Engineer: A tryptophan sits among leucines and arginines at this helical site on a Streptomyces sigma-70 family RNA polymerase sigma factor, possibly just one domain of it.

The target sequence is: MTDAIDALGEVADPKQRAGDLSELLDKWPEQHARVRAMRRTAFEELNEQGMTYRQIAAEFQLSVARVGQIMTGVTNPRTQKNPPPKKRATGKADDSSAE

The starting 80-residue minibinder is: SSLSPSLQMLMFMSMFRVQDRIEGGEEVDEAVIEAEIRRVFSANPEAVREASAAAGGASDESLIRLTKEFALEVVRRMSQ

Here is the predicted structure of the unmutated complex.
């Protein structure tokens, strides 16, 4: 790490700054997909342990609708292909899941 | 890479929040991006101090500017 580089935002060598940012940009899609999958898996485990979507949303400061998207892997609720079985099948999902 | 682990974590968390908003159907502009970055930085003061030290005492604003530059380019690539 270059100690004189001010967060690479004030790097005297813009070539080094561009290179570092390019490397991060190349890595980002894979890293994002990994973290996204890890969160989805963790939420699935919490739900199987008894947490409702509303409880998960409250714990992680997300909307209930967003938790539903995360659990199904769908980015748009209108296009859900495989809705969560526990939310839909049991009728025990809390009433705020539509919000 | 010359980016410290703390700075990479801050950039990663910031962009994850930004992309999460986009995936949730929100329109995201530069002001929203900056607000999310500032929220992440405010929530992680130890990581900010570590990132600043590793960058030779870089200011929070310099780190935020770099993070915003990264996030804007990620968003630009998503719209291709």
């Amino acid at each position: 790490m270059t100690d004189a580089i001010d967060a690479l935002g004030e790097v005297a060598d813009p070539k080094q700054r561009a290179g570092d940012l390019s490397e991060l940009l190349d890595k980002w899609p894979e890293q994002h997909a990994r973290v996204r999958a890890m969160r989805r898996t963790a939420f699935e485990e919490l739900n199987e342990q008894g947490m409702t979507y509303r409880q998960i949303a409250a714990e992680f400061q997300l909307s209930v609708a967003r938790v539903g998207q995360i659990m199904t892997g769908v980015t748009n609720p209108r296009t859900q292909k495989n809705p969560p079985p526990k939310k839909r099948a049991t009728g025990k999902a809390d009433d705020s899941s539509a919000e | 890479s010359s980016l410290s682990p703390s700075l990479q974590m801050l950039m990663f968390m910031s962009m994850f929040r930004v992309q999460d908003r986009i995936e949730g159907g929100e329109e995201v502009d530069e002001a929203v991006i900056e607000a999310e970055i500032r929220r992440v930085f405010s929530a992680n003061p130890e990581a900010v101090r570590e990132a600043s030290a590793a960058a030779g005492g870089a200011s929070d604003e310099s780190l935020i500017r770099l993070t915003k530059e990264f996030a804007l380019e990620v968003v630009r690539r998503m719209s291709q």

How do they meet?

Analyst: Every structure and binding effect here is a computed prediction, not a measurement. Binder helices 1 and 4 cover the target's Trp28, Leu24 and Leu25, while acidic residues on helix 1 pair with the target's Arg36, Arg39 and Arg66. Each step makes swaps in the parent, the best binder so far.

Engineer: Is complex formation favoured or disfavoured by p.Leu3Ile?

Analyst: Favoured, in the prediction. In the binder's opening loop, isoleucine rests against the target's Asp20 and Leu24, just as leucine does. Its branching nearer the backbone may fit better, but the contacts show no difference. The swap is kept.

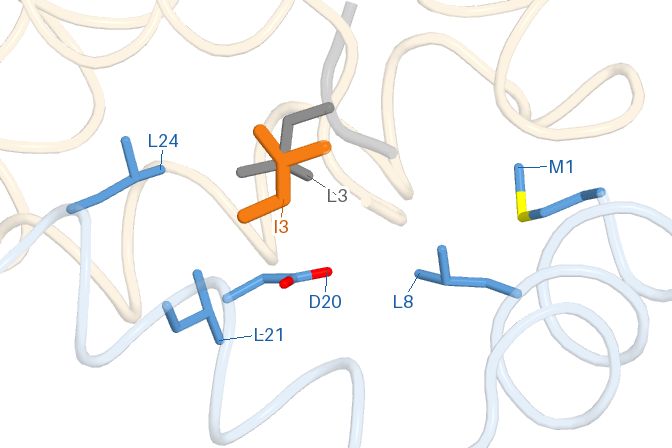
The p.Leu3Ile swap near target Asp20 and Leu24, with the old side chain gray, the new one orange and target residues blue. Here and below, any dashes link polar atoms that lie close in one sampled model; the text goes by what most predictions agree on, which may be fewer bonds.

Engineer: True or false: with p.Phe16Asp + p.Val32Gln + p.Arg65Glu, the binder no longer binds as well as the parent.

Analyst: True; predicted binding is far poorer, and the parent stays. No reliable complex emerges. The parent's Phe16, on helix 1, lies against target Trp28, His32, Val35 and Arg39, whereas its Val32 has no steady partner and its Arg65 only grazes target Ile5. Trading that broad ring for a small charge is the likeliest cause, though it isn't isolated.

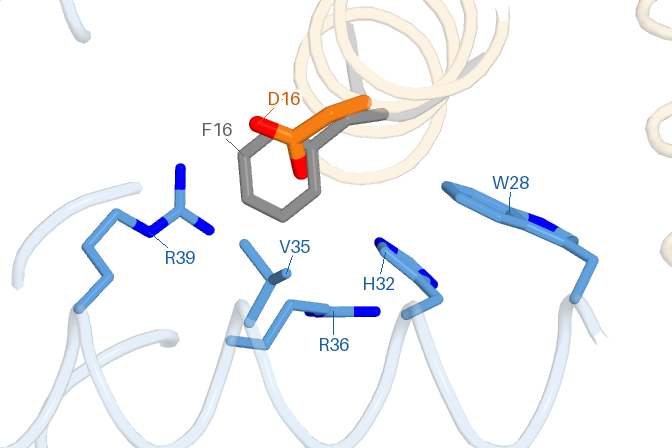
The p.Phe16Asp swap beside target Trp28, His32, Val35, Arg36 and Arg39.

Engineer: Is p.Arg49Glu + p.Ala54Tyr + p.Ser59Thr harmful or helpful?

Analyst: Helpful, the predictions suggest, so all three are kept. Binder positions 49 and 54, on helix 3, make no steady target contact before or after. Loop position 59 goes from brushing target Ala4 to brushing Gly9, and binder Leu66 gains target Val11. These small changes don't single out a cause.

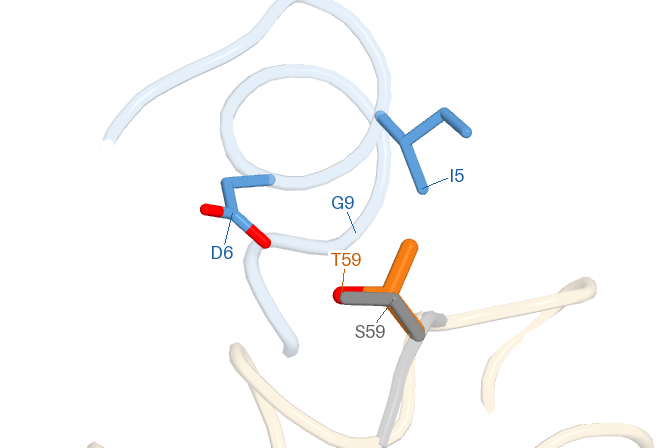
The p.Ser59Thr swap near target Ile5, Asp6 and Gly9, with the old binder laid onto the new pose.

Engineer: Does p.Ala55Trp favour or disfavour the complex?

Analyst: It is predicted to disfavour it, and is dropped. The binder's loop alanine has no steady partner, while tryptophan reaches target Leu8 and Val11. But the pose shifts: binder Met11 loses target Leu24, and binder Leu66 loses Val11 and Arg17. Although binder Arg77 gains a salt bridge to target Asp26, the ring seems to displace useful packing in this parent.

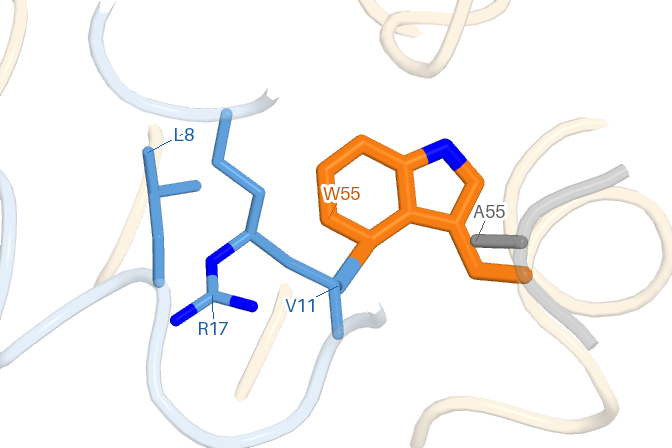
The p.Ala55Trp swap beside target Leu8, Val11 and Arg17.

Engineer: True or false: p.Ile3Val + p.Asp20Asn + p.Phe70Tyr weakens binding.

Analyst: True, and by a lot in the prediction, which finds no dependable pose. The parent stays. Valine shortens the side chain touching target Leu24. Asparagine removes the helix 1 charge that pairs with target Arg39 and Arg66. Tyrosine adds a hydroxyl on helix 4, against the target's nonpolar Leu21, Leu24, Leu25 and Trp28. Any of these could be costly.

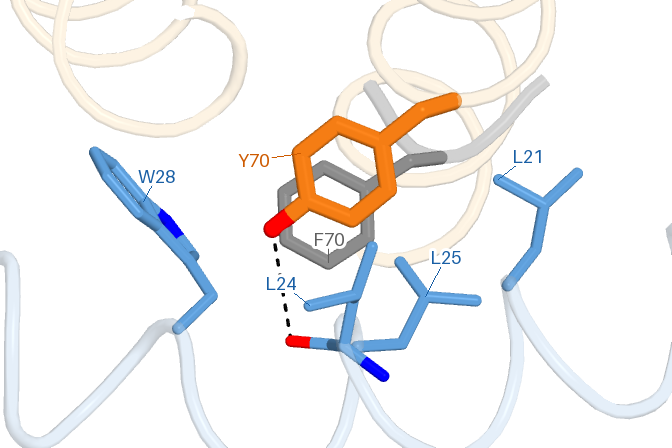
The p.Phe70Tyr swap beside target Leu21, Leu24, Leu25 and Trp28.

Engineer: Does p.Ser79Ala harm or help?

Analyst: Neither, apparently; predicted binding is about the same, and the parent stays. At the end of binder helix 4, neither serine nor alanine steadily touches the target, so the hydroxyl probably matters little.

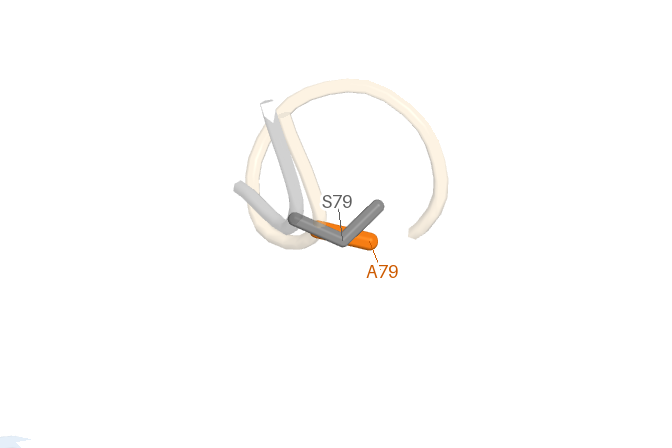
The p.Ser79Ala swap, with no target residue close enough to draw.

Engineer: Is complex formation favoured by p.Glu23Lys + p.Glu61Leu + p.Glu69Asp?

Analyst: It is strongly disfavoured in the model, and the set is dropped. Binder Glu23, on helix 1, forms salt bridges with target Arg36 and Arg66; lysine merely lies against Arg66, bringing like charges together. On helix 4, the shorter Asp69 loses the bridge to target Arg17, and position 61 stays out of contact. Binder Gln19 also loses its hydrogen bond to target His32. Lost charge pairing plausibly explains much of the decline.

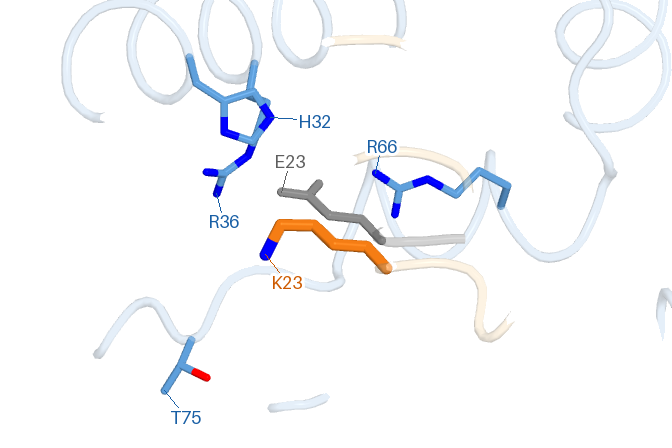
The p.Glu23Lys swap near target His32, Arg36, Arg66 and Thr75.

Engineer: True or false: with p.Val75Leu, the binder falls behind the parent.

Analyst: False; it is expected to bind better, and becomes the parent. Neither side chain at this helix 4 position steadily contacts the target. Elsewhere, binder Ala55 gains target Val11 and binder Arg77 bridges to Asp26, while binder Gln19 and Glu69 lose their bonds to His32 and Arg17. Leucine suits helices better than valine, so the benefit may be indirect.

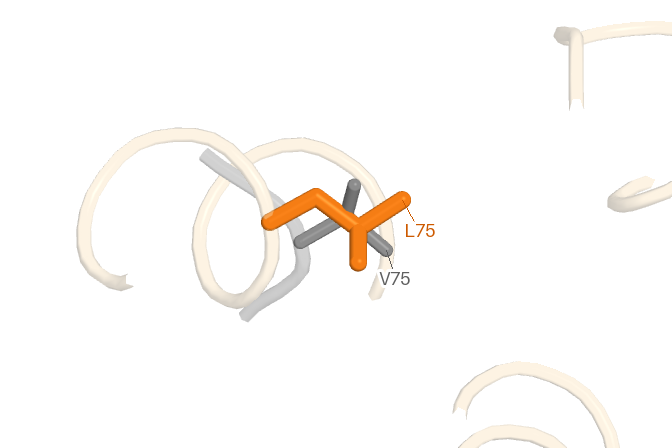
The p.Val75Leu swap, with no target residue near enough to show.

Engineer: Is p.Gly24Ala harmful or helpful?

Analyst: Neither, by the prediction, so glycine stays. On binder helix 1, glycine skims target Arg66 and Gln69, while alanine's methyl settles against Arg66. The pose shifts, and binder Ala55 exchanges target Val11 for Leu8. The methyl seems tolerated without adding much.

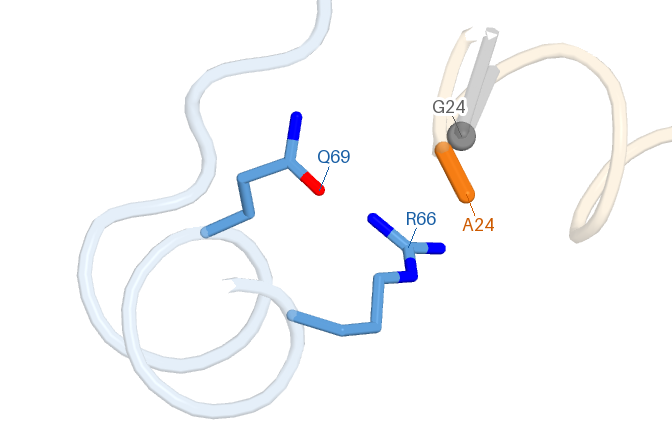
The p.Gly24Ala swap beside target Arg66 and Gln69.

Engineer: Does p.Arg39Glu favour or disfavour the complex?

Analyst: Neither; computed formation is essentially unaffected, and the parent stays. This binder position on helix 2 has no steady target partner with either charge, which probably explains why reversing it does so little.

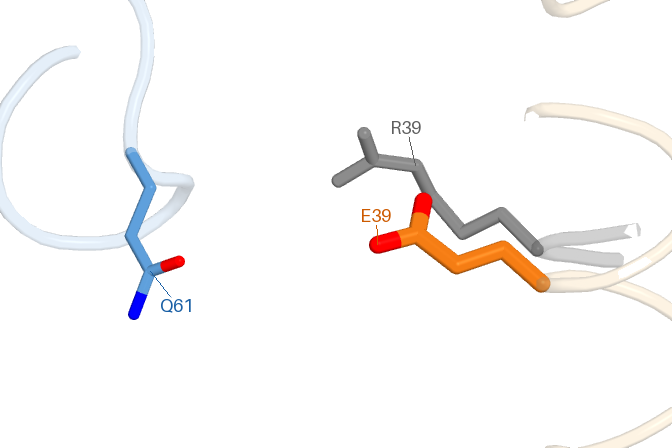
The p.Arg39Glu swap near target Gln61.

Engineer: True or false: p.Met15Gly + p.Glu23Tyr + p.Glu69Gln binds less well than the parent.

Analyst: True, far less well in the prediction, so it is dropped. On binder helix 1, glycine all but gives up methionine's contact with target Trp28 and may loosen the helix. Tyr23 touches target Arg66 and makes a backbone hydrogen bond with target Gln69, but the salt bridges to Arg36 and Arg66 vanish. Binder position 69 remains marginal. Binder Phe16 gains Trp28 while losing target Arg36 and Arg39. The new contacts apparently can't replace the lost packing and charge.

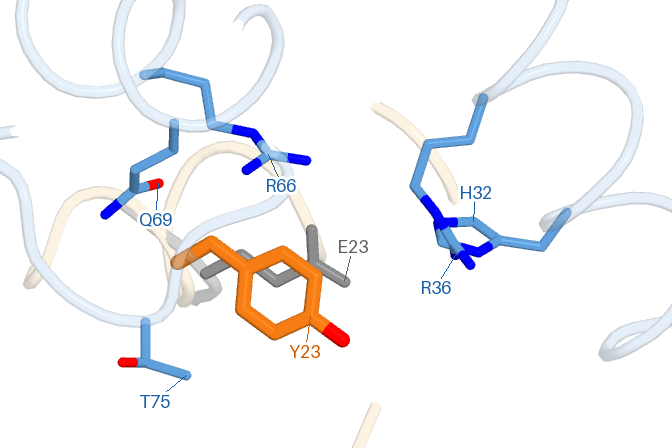
The p.Glu23Tyr swap near target His32, Arg36, Arg66, Gln69 and Thr75.

Engineer: Does p.Phe12Trp + p.Glu69Val + p.Arg77Tyr harm or help?

Analyst: It appears very harmful, with no trustworthy complex predicted, and the parent stays. Binder Phe12, on helix 1, fits against target Leu24, Trp28 and Gln31, where a larger ring may be crowded. On helix 4, tyrosine cannot reproduce Arg77's salt bridge to target Asp26, while Glu69 has only a glancing contact with Leu21 to lose. The blame can't be divided.

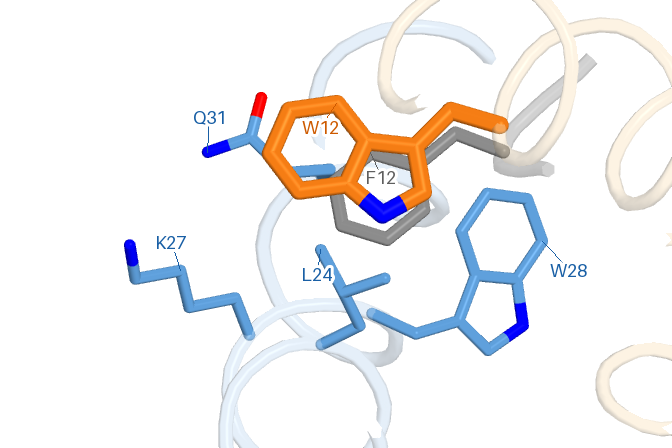
The p.Phe12Trp swap beside target Leu24, Lys27, Trp28 and Gln31.

Engineer: Is complex formation favoured or disfavoured by p.Met11Phe + p.Ala55Trp + p.Leu66Glu + p.Ser79Ala?

Analyst: Favoured, according to the model, and all four are kept. On binder helix 1, Phe11 covers target Leu21 as well as the Leu24 that methionine touches. Binder Trp55 leaves alanine's partner, Val11, to lie against target Ala12, Arg17 and Leu21 and hydrogen-bond to target Asp20. On helix 4, Glu66 gives up leucine's contacts with Val11 and Leu21 but forms a salt bridge with target Arg17. Binder Ala79 remains out of contact.

Engineer: Why would tryptophan fare differently here?

Analyst: Its surroundings differ, and replacing binder Leu66 may make room for it, though no step isolates that. Binder Tyr54 also gains a hydrogen bond to target Asp20, and binder Glu23 one to His32, while the bridge to target Asp26 goes. The credit belongs to the combination.

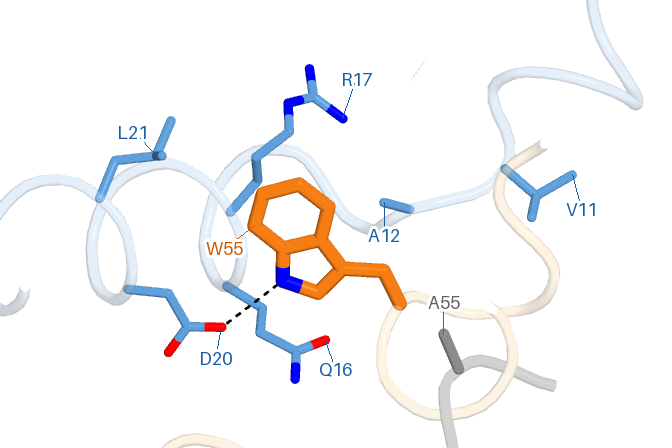
The p.Ala55Trp swap among target Val11, Ala12, Gln16, Arg17, Asp20 and Leu21.

Engineer: True or false: with p.Phe16Asp + p.Glu66Leu + p.Arg77Lys, binding falls off.

Analyst: True; it is predicted to fall steeply, with no credible pose, and the parent stays. Aspartate again removes the binder ring spanning target Trp28, His32, Val35, Arg36 and Arg39. Leucine cannot bridge to target Arg17, and lysine alters the side chain resting on target Leu25. Both sets containing p.Phe16Asp fare badly, which points to that swap without proving it.

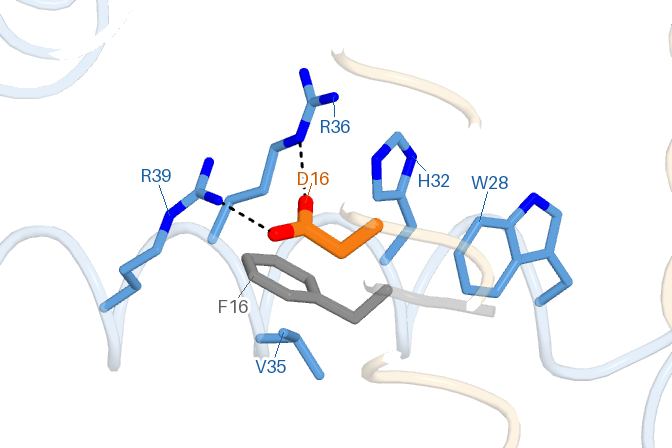
The p.Phe16Asp swap near target Trp28, His32, Val35, Arg36 and Arg39.

Engineer: Is p.Gln19Phe + p.Gly24Tyr + p.Tyr54Asn harmful or helpful?

Analyst: Markedly harmful, it seems, since the prediction yields no convincing complex. The parent stays. On binder helix 1, phenylalanine cannot make Gln19's hydrogen bond to target Trp28, and tyrosine adds much more bulk near target Arg66 than the tolerated alanine. On helix 3, asparagine may be too short to reach target Asp20 as Tyr54 does. Each could contribute.

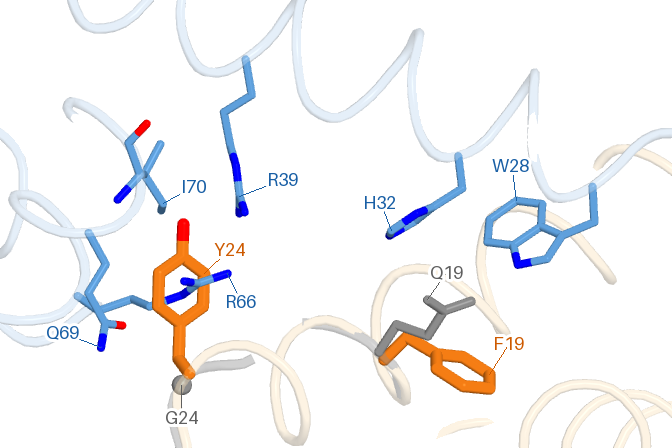
The p.Gly24Tyr and p.Gln19Phe swaps near target Trp28, His32, Arg66 and Gln69, with the variant laid onto the parent's pose.

Engineer: Does p.Phe11Leu + p.Phe12Leu + p.Thr59Val favour or disfavour the complex?

Analyst: It heavily disfavours it in the model, leaving the pose uncertain, and is dropped. Together, the two binder rings on helix 1 cover target Leu21, Leu24, Trp28 and Gln31, while loop residue Thr59 has no steady partner. Leucines are still hydrophobic, but may be too small or the wrong shape for this surface.

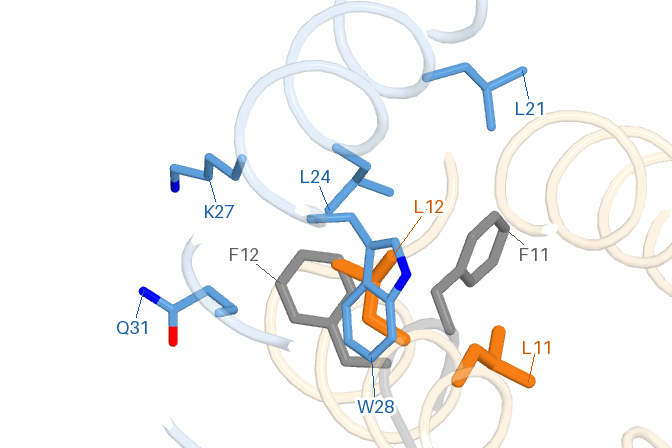
The p.Phe12Leu and p.Phe11Leu swaps near target Leu21, Leu24, Trp28 and Gln31, with the variant laid onto the parent's pose.

Engineer: True or false: p.Ile3Leu + p.Ser42Glu + p.Tyr54Ala + p.Trp55Ala leaves the binder weaker than the parent.

Analyst: True; predicted binding is much weaker, and the parent stays. The alanines lose both hydrogen bonds to target Asp20 and the tryptophan's contacts with Ala12, Arg17 and Leu21. Binder Leu3 loses target Glu23, and position 42 on helix 2 stays out of contact. The pose shifts, bringing binder Ser2 to target Gln16 and Asp20 but pulling binder Phe11 off Leu21 and Phe70 off Leu25. Losing the aromatic pair probably matters most, though it isn't separated from the other swaps.

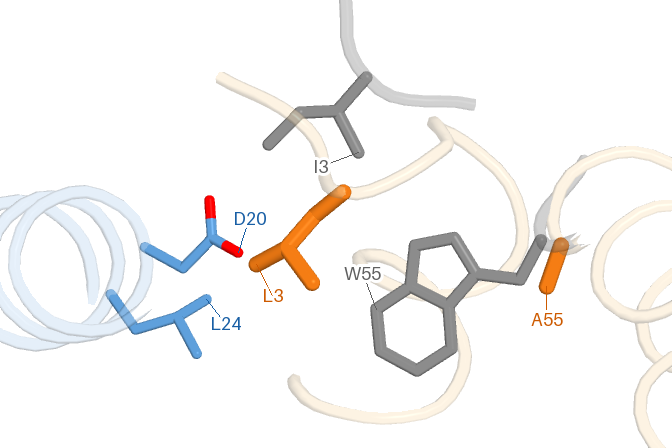
The p.Trp55Ala and p.Ile3Leu swaps with target Asp20 and Leu24, the old binder laid onto the new pose.

Engineer: Which design comes out best?

Analyst: The one carrying p.Leu3Ile + p.Met11Phe + p.Arg49Glu + p.Ala54Tyr + p.Ala55Trp + p.Ser59Thr + p.Leu66Glu + p.Val75Leu + p.Ser79Ala. It is predicted to bind far better than the start, with a confidently modelled interface.

Its sequence is: SSISPSLQMLFFMSMFRVQDRIEGGEEVDEAVIEAEIRRVFSANPEAVEEASAYWGGATDESLIRETKEFALEVLRRMAQ

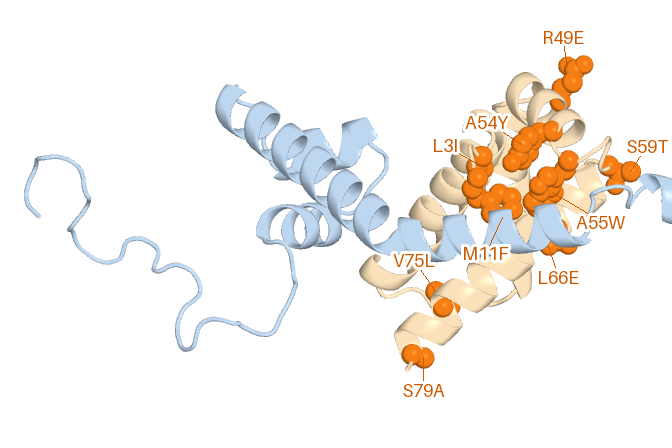
The whole final complex, with the target pale blue, the binder pale orange and side chains that differ from the start as orange spheres.

Engineer: What does this target want from a binder?

Analyst: The predictions favour broad hydrophobic cover over target Leu21, Leu24, Leu25 and Trp28, supplied by binder Phe11, Phe12, Met15, Phe70 and Val74, with Ile3 at the edge. Binder Phe16 extends that cover toward target Val35, and Gln19 hydrogen-bonds to Trp28.

They also favour acids at binder positions 20 and 23, facing target Arg36, Arg39 and Arg66. Binder Tyr54 and Trp55 offer hydrogen bonds to target Asp20, with binder Glu66 pairing with Arg17, though the tryptophan is disfavoured when added alone to an earlier parent.

The changes to avoid, mostly inferred from combined swaps, are shrinking or enlarging the central phenylalanines or making them polar, removing the helix 1 acids, and placing a bulky ring at binder position 24.